Substitutions in a helical minibinder against a Methanoculleus FAS1 domain

The binder covers a surface of the FAS1 domain-containing protein from Methanoculleus that is built mostly from loops, with a short helix and the edge of a strand alongside. The surface is rich in threonine and acidic residues. The 82-residue minibinder meets it with two helices, the first supplying most of the contacts.

Target sequence: MKNIIETAKDDGRFNTLLKAIDAAGLTETLSNQGPFTVFAPTNGAFNQIPKDQLNSILSDKEQLSAILKYHVVSGKMMASDVTQQNSIQTLEGDSLTIDTSQGTVRVNNARITETDIECTNGVCHVIDSVLVPKKAEVPAQR

Starting binder sequence: DRSRRRRRKKLRQFRAHINLFMEQFRNKYERFREKVAEILKKGGGGDPEAAKEVRKARRSFRRQMRRLYRTMMRHLRKILSQ

Structure prediction before any mutation:
């Protein structure tokens, strides 16, 4: 069994996530500290973000760190633990909303597609879109 | 009222977990099939090295299925017993 970073590397679906983690300076934390629960967006999830917006996020280290910490929860929460909550506070500080009402398990608007990838320092759940904290969103209107 | 809401929440959680486990089974099976197809494409039919790699892939897939099944049963038991 490998740590969160090594597990994501071996999987092959998380190359963009790993690049983002490294650019934000979080590789050591997610390799060596924990336990953490990580909601891991796939390469496909990142591809849904317009290139201009993604480039903007990747060039702003403070914003990138906040977005990545929004995917991380302190403690080890298996999927059964996650679905017992209505909301879960992240390392970023803001909470994720858990919804099971539509025959799926959703974290905010992201659908969990694979669960309980156990690592030495936590657990990963795969999601199909990137989680963005409300503070990092551009208001559509005022 | 409270009892009905709690039962509805459990049923929603149960249904969501079943669907999620079924999706994971399908995805792991499709990955396994793709891996076997790739091995056979490289080695061709009857190649002993290809046959050995297929057996390794099959053992890995069986291990993944057993783990997924055990995890599913643990989660379902937890939802029902809560």
């Amino acid at each position: 069994m490998k740590n969160i970073i090594e597990t994501a590397k071996d999987d092959g679906r998380f190359n963009t996530l790993l690049k983002a983690i490294d650019a934000a300076g979080l590789t050591e934390t997610l390799s060596n500290q924990g336990p953490f629960t990580v909601f891991a967006p796939t390469n496909g999830a990142f591809n849904q973000i317009p290139k201009d917006q993604l480039n903007s996020i990747l060039s702003d280290k403070e914003q990138l760190s906040a977005i990545l910490k929004y995917h991380v929860v302190s403690g080890k929460m298996m999927a059964s633990d996650v679905t017992q909550q209505n909301s879960i506070q992240t390392l970023e500080g803001d909470s994720l909303t858990i919804d099971t009402s539509q025959g799926t398990v959703r974290v905010n608007n992201a659908r969990i597609t694979e669960t309980d990838i156990e690592c030495t320092n936590g657990v990963c759940h795969v999601i199909d879109s990137v989680l963005v904290p409300k503070k990092a969103e551009v208001p559509a209107q005022r | 009222d409270r009892s009905r809401r709690r039962r509805r929440k459990k049923l929603r959680q149960f249904r969501a977990h079943i669907n999620l486990f079924m999706e994971q089974f399908r995805n792991k099976y499709e990955r396994f099939r793709e891996k076997v197809a790739e091995i056979l494409k490289k080695g061709g039919g009857g190649d002993p090295e290809a046959a050995k790699e297929v057996r390794k892939a099959r053992r890995s897939f069986r291990r993944q299925m057993r783990r997924l099944y055990r995890t599913m049963m643990r989660h379902l038991r937890k939802i029902l017993s809560q």

All structures and binding outcomes described here come from computation, and none has been measured. Each design is made from, and compared with, the best one so far, called the baseline. Substitutions always refer to the binder.

The first design is K9G/E23D, both in helix 1. K9 hydrogen-bonds to target N86, while E23 forms a salt bridge with target R111 and rests against T113. In terms of predicted binding, the pair is a step backward from the baseline. The model cannot place the variant reliably. Glycine removes a side chain and tends to weaken helices, and aspartate shortens the reach toward R111, so either could be responsible.

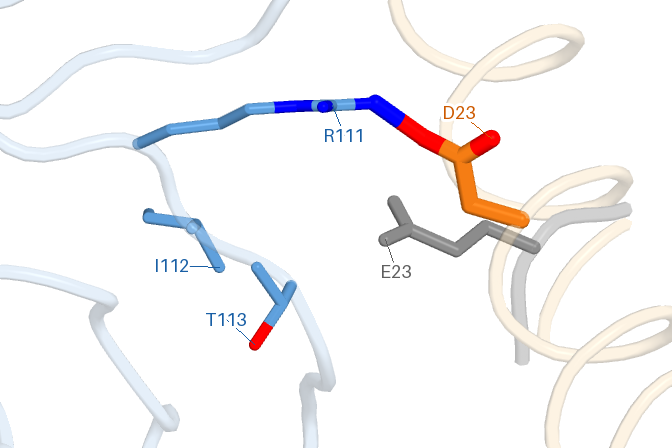
E23D near target R111, I112 and T113, with the old side chain in gray, the new one in orange and target residues in blue. Throughout, dashed lines are the polar contacts of just the one model drawn; some don't hold up in repeat predictions, and the text doesn't count them.

K9R exchanges the lysine that bonds to target N86 for another long cation. The model suggests that this leaves affinity about where it was. Arginine keeps that bond and adds one to the backbone of target T83, without evident benefit, so the baseline retains lysine.

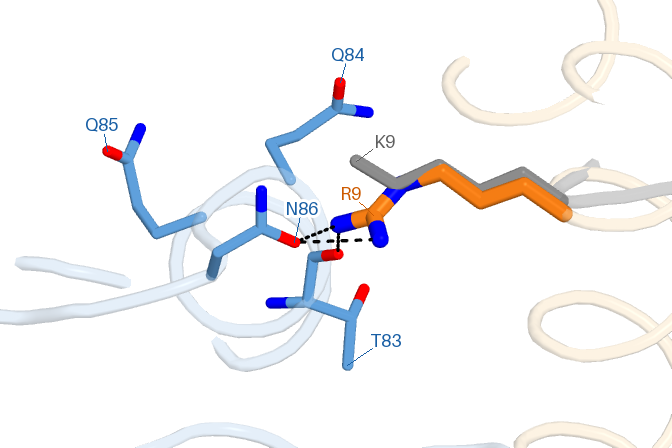
K9R beside target T83, Q84, Q85 and N86.

E23M/K28I/R31Y replaces charged residues along helix 1. E23 pairs with target R111, and K28 and R31 both pair with target E114, although R31 also lies near the like-charged target R13. According to the structural model, the combination decreases binding. No dependable pose emerges. Losing these salt bridges together is a plausible cause, but their contributions cannot be separated.

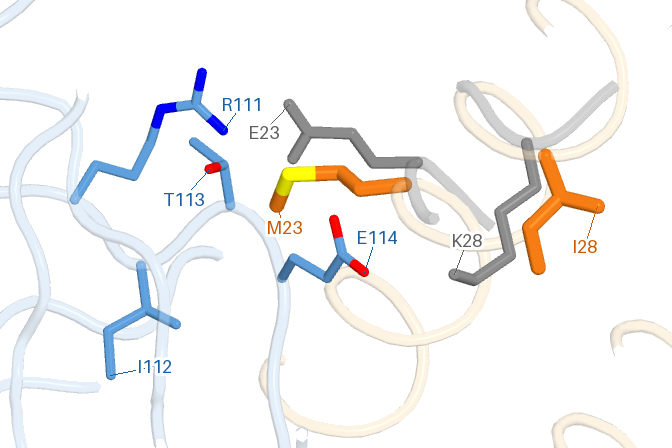
E23M and K28I, overlaid on the baseline pose, with target R111, I112, T113 and E114.

L20F alters a helix 1 leucine that nestles among target V105, I112, T113 and T115. With L20F, the modelled association with the target seems to deteriorate. The binder's position becomes uncertain, perhaps because a flat, rigid ring fits poorly where the smaller, branched leucine sits.

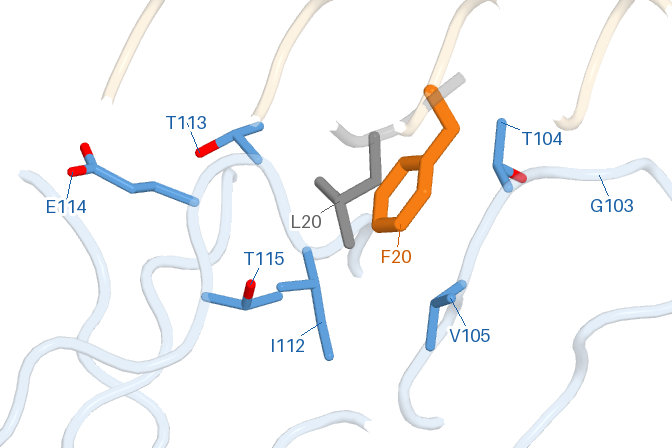
L20F among target V105, I112, T113 and T115.

Q24E changes a helix 1 glutamine that lies against target E114 and hydrogen-bonds to the backbone of T115. The substitution is a setback for predicted binding, and the complex is no longer well defined. Glutamate keeps the shape of glutamine, but it lacks the amide hydrogen-bond donor and probably repels E114.

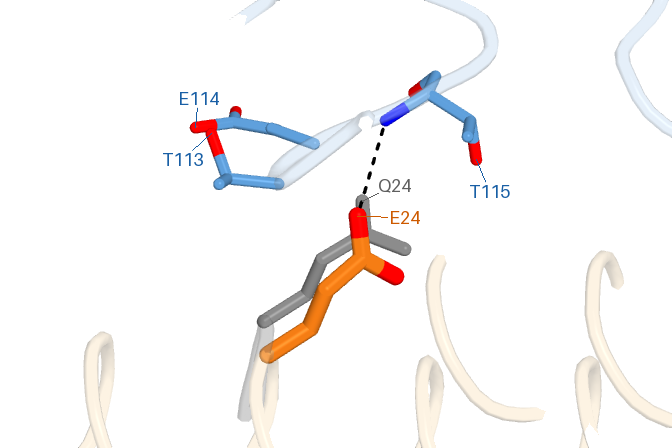
Q24E next to target T113, E114 and T115.

L20P returns to the leucine held by target V105, I112, T113 and T115. The model suggests that affinity is lower than before, and it finds no convincing placement. Proline lacks both leucine's reach and a backbone NH, so it is likely to leave the site unfilled and distort the helix.

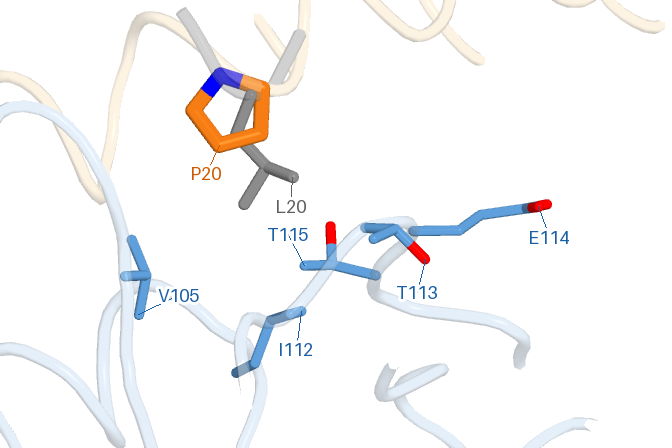
L20P, overlaid on the baseline pose, with target V105, I112, T113 and T115.

E23K reverses the charge of the residue paired with target R111. According to the structural model, it weakens binding, and the docking arrangement is unresolved. Because this substitution stands alone, it points to E23 itself as important, presumably because an attraction to R111 becomes a repulsion.

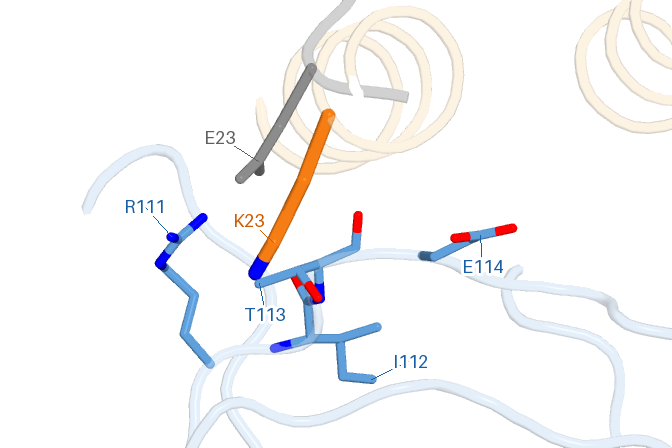
E23K, overlaid on the baseline pose, near target R111 and T113.

R67K falls in helix 2, where arginine forms a salt bridge with target E118 and a hydrogen bond to the backbone of D116. With R67K, the computed association seems to hold. The shorter lysine only grazes those residues, which suggests that the original bonds contribute little. The baseline is unchanged.

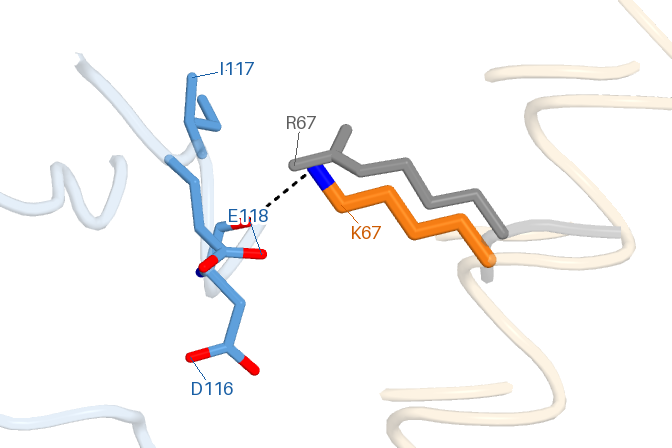
R67K beside target D116, I117 and E118.

E23K/R31H/R67T alters the salt-bridge partners of target R111, E114 and E118, respectively. In terms of predicted binding, it falls behind the baseline, and no trustworthy pose is obtained. E23K is unfavorable by itself, so the result says little about the other two substitutions.

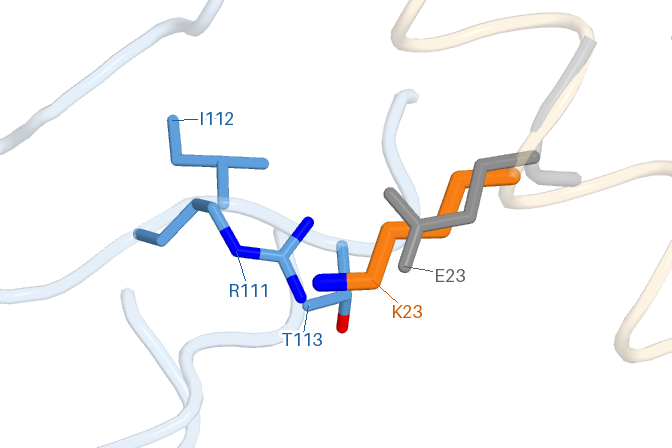
E23K, overlaid on the baseline pose, with target R111, I112 and T113.

L20Y/E23K changes both the leucine against target V105 and I112 and the glutamate paired with target R111. The model suggests that affinity drops, and it does not settle on a binding mode. Tyrosine may crowd the site as phenylalanine appears to, although the charge reversal could be enough on its own.

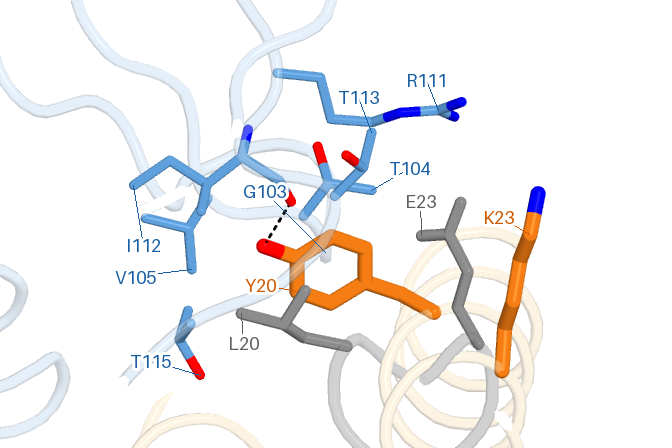
L20Y and E23K near target V105, R111, I112, T113 and T115.

Q24T shortens the side chain that touches target E114 and bonds to the backbone of T115. According to the structural model, it greatly increases binding, and this design becomes the baseline. Threonine keeps both interactions while the surroundings adjust. Binder L20 now also reaches target E114, binder N27 bonds to the backbone of target T113, and binder H17 shifts from target T83 to S80. In helix 2, R67 loses its bond to target D116 and T71 no longer nestles against that residue. Making the same hydrogen bond with a shorter side chain may let helix 1 sit closer to the target loop.

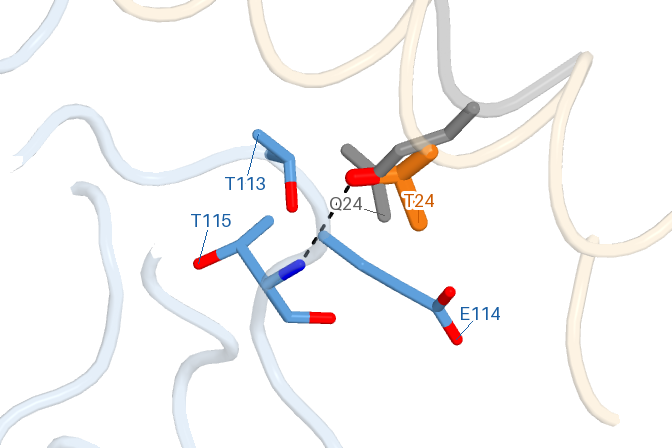
Q24T next to target T113, E114 and T115.

L20R puts a charge in place of the leucine, which now contacts target V105 and the stretch from I112 to T115. With L20R, the modelled association seems to deteriorate sharply. The binder has no reliable pose, probably because a long, charged side chain is costly to bury against valine and isoleucine.

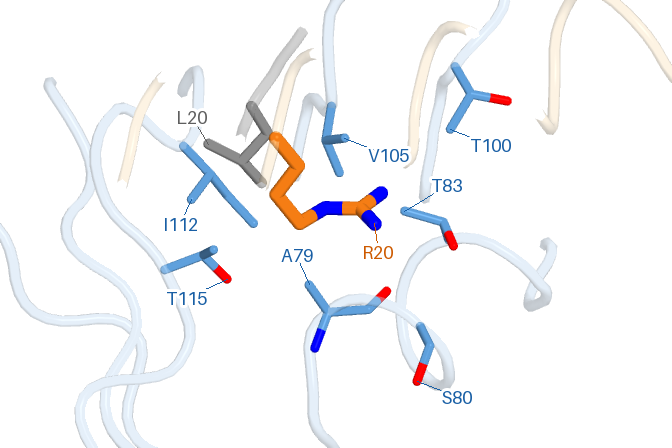
L20R, overlaid on the baseline pose, with target T100, V105, I112 and T115.

K28R/T71N makes one change in each helix. K28 forms a salt bridge with target E114, and T71 hydrogen-bonds to target D116. In terms of predicted binding, the pair is an improvement, and both substitutions enter the baseline. R28 keeps the salt bridge and adds hydrogen bonds to the backbone of target T115 and D116, whereas N71 only brushes target M78 and S80. Arginine's extra donors offer a likely explanation, but neither substitution is tested alone.

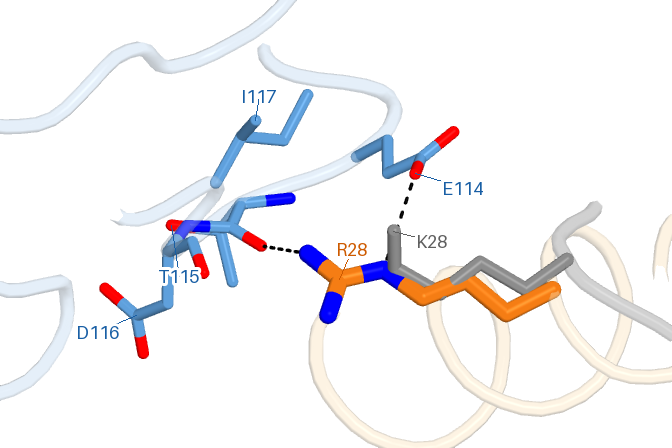
K28R beside target E114, T115, D116 and I117.

L20Q/T24H/R31E changes the leucine against target V105 and I112, the threonine bonded to target T115, and an arginine paired with target E114. The model suggests that affinity is far lower than before, with no credible pose. Possible causes include a polar amide in a hydrophobic site, a bulky ring in place of threonine, and a new negative charge beside E114.

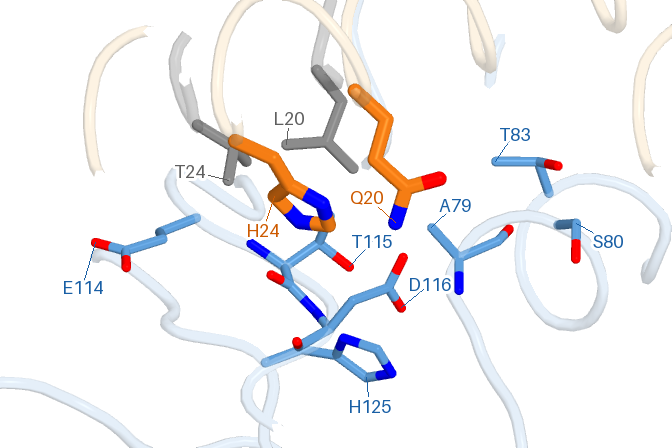
L20Q and T24H, overlaid on the baseline pose, near target A79, T83, E114 and T115.

H17L replaces a helix 1 histidine lying against target A79 and S80. According to the structural model, binding is essentially unaffected, and the baseline stays. Leucine covers the same residues. Binder R12, A16 and F21 gain contact with target S101, G103 and T115, respectively, while binder Q13, L68 and H75 lose contact with target T83, D116 and Q84. These shifts may offset one another.

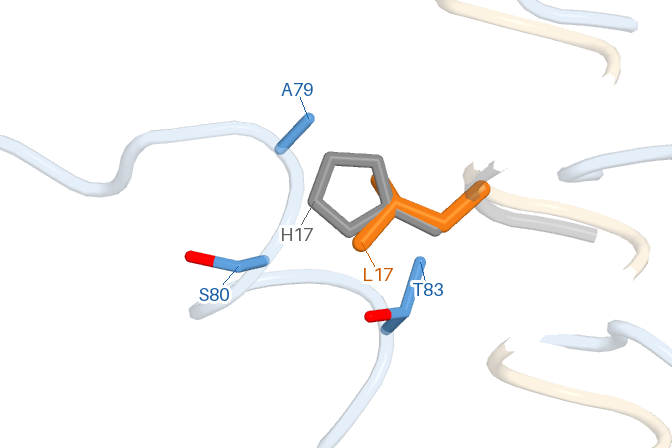
H17L against target A79, S80 and T83.

H17L/K78S combines that change opposite target A79 and S80 with replacement of a helix 2 lysine that here only skims target Q84. With this pair, the computed association seems to hold, and neither change is kept. L17 also reaches target T83, while S78 makes no lasting contact. The lysine therefore appears dispensable in this setting.

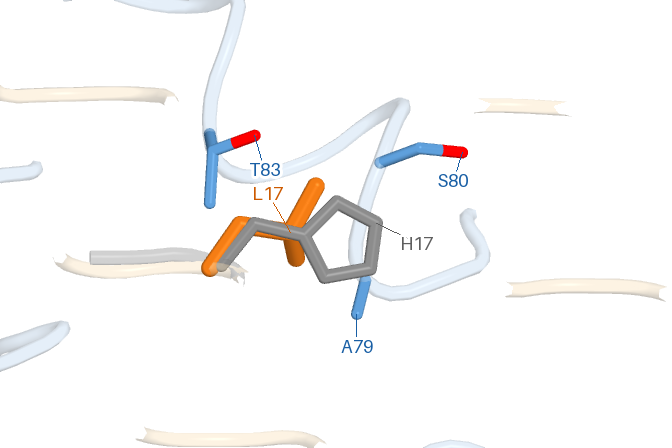
H17L with target A79, S80 and T83.

R12N/H17L/H75A spans both helices. R12 has only glancing contact with target T100 and S101, H17 lies against target A79 and S80, and H75 against target S80 and Q84. For predicted binding, the combination is a step forward and becomes the baseline. N12 settles against target S101, L17 against A79 and T83, and A75 against S80. Binder F21 gains contact with target A79, T115 and D116, while binder Q13 and L68 lose packing against target T83 and D116. Smaller side chains may allow the closer approach of F21. Since H17L alone is neutral, the gain probably needs R12N, H75A or both, possibly acting with the leucine.

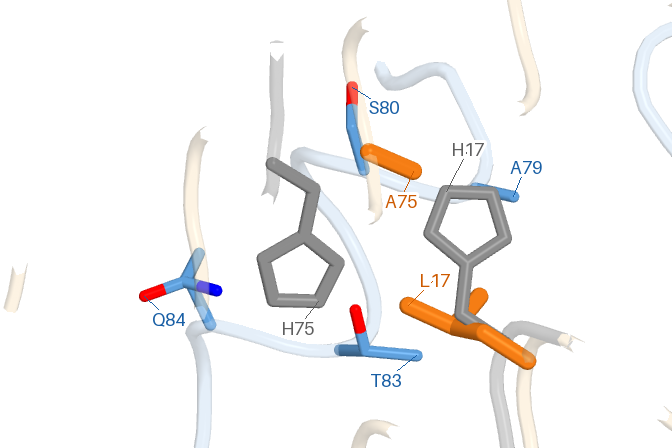
H17L and H75A near target A79, S80, T83 and Q84.

F21Y adds a hydroxyl to the helix 1 ring that contacts target A79, T115 and D116. The model suggests that affinity stays about level, so phenylalanine is retained. Tyrosine preserves the packing and hydrogen-bonds to D116, and binder R31 comes against target R13. The new bond may merely repay the cost of taking water from the hydroxyl.

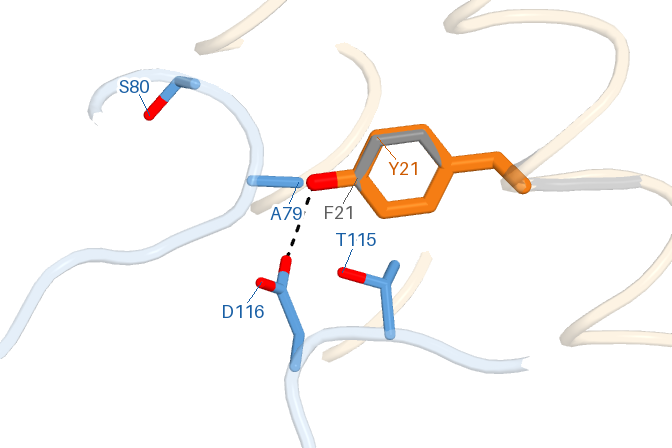
F21Y among target A79, S80, T115 and D116.

Q82S shortens the binder's C-terminal residue, which hydrogen-bonds to target Q84. According to the structural model, binding is little changed, and the substitution is not adopted. Serine scarcely reaches Q84, suggesting that a bond from this presumably mobile chain end is worth little.

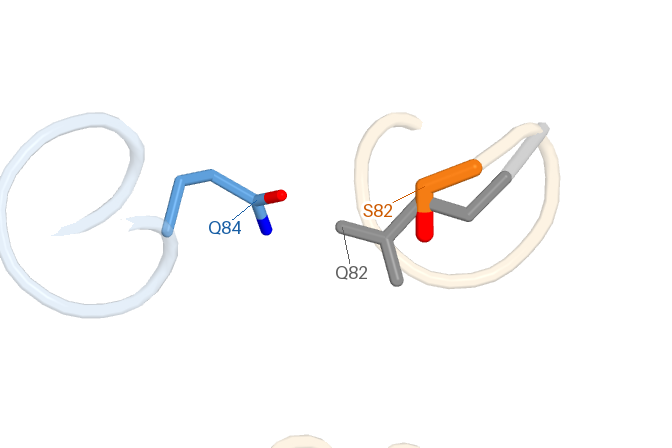
Q82S beside target Q84.

The best design overall carries R12N/H17L/Q24T/K28R/T71N/H75A. Its predicted binding is far better than that of the starting binder, and its interface is modelled with confidence. In this complex, binder N71 hydrogen-bonds to target D116 and binder K78 pairs with target D81.

Final binder sequence: DRSRRRRRKKLNQFRALINLFMETFRNRYERFREKVAEILKKGGGGDPEAAKEVRKARRSFRRQMRRLYRNMMRALRKILSQ

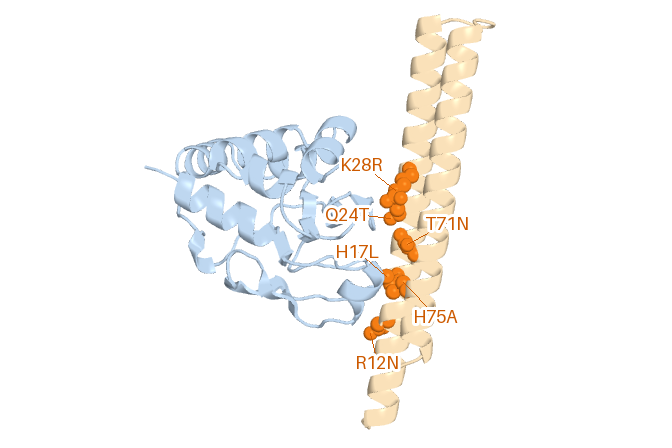
The final complex, with the target in pale blue, the binder in pale orange and side chains that differ from the start as orange spheres.

The predictions favor a binder whose first helix fits closely along target R111 to D116, with positions 20, 23 and 24 carrying the interface. Position 20 calls for leucine against target V105 and I112, position 23 for glutamate opposite target R111, and position 24 for a short hydrogen-bonding residue, threonine, at the backbone of target T115. Arginine at 28, facing target E114, and smaller residues at 12 and 75 are also favored, though only as parts of combinations. Position 21 accepts phenylalanine or tyrosine, and positions 9, 17, 67, 78 and 82 tolerate the individual alternatives described for them in otherwise favorable designs. The predictions argue against an aromatic ring, proline or positive charge at 20, a positive charge at 23 and a negative charge at 24. An added hydrogen bond, as with K9R or F21Y, does not by itself raise predicted affinity.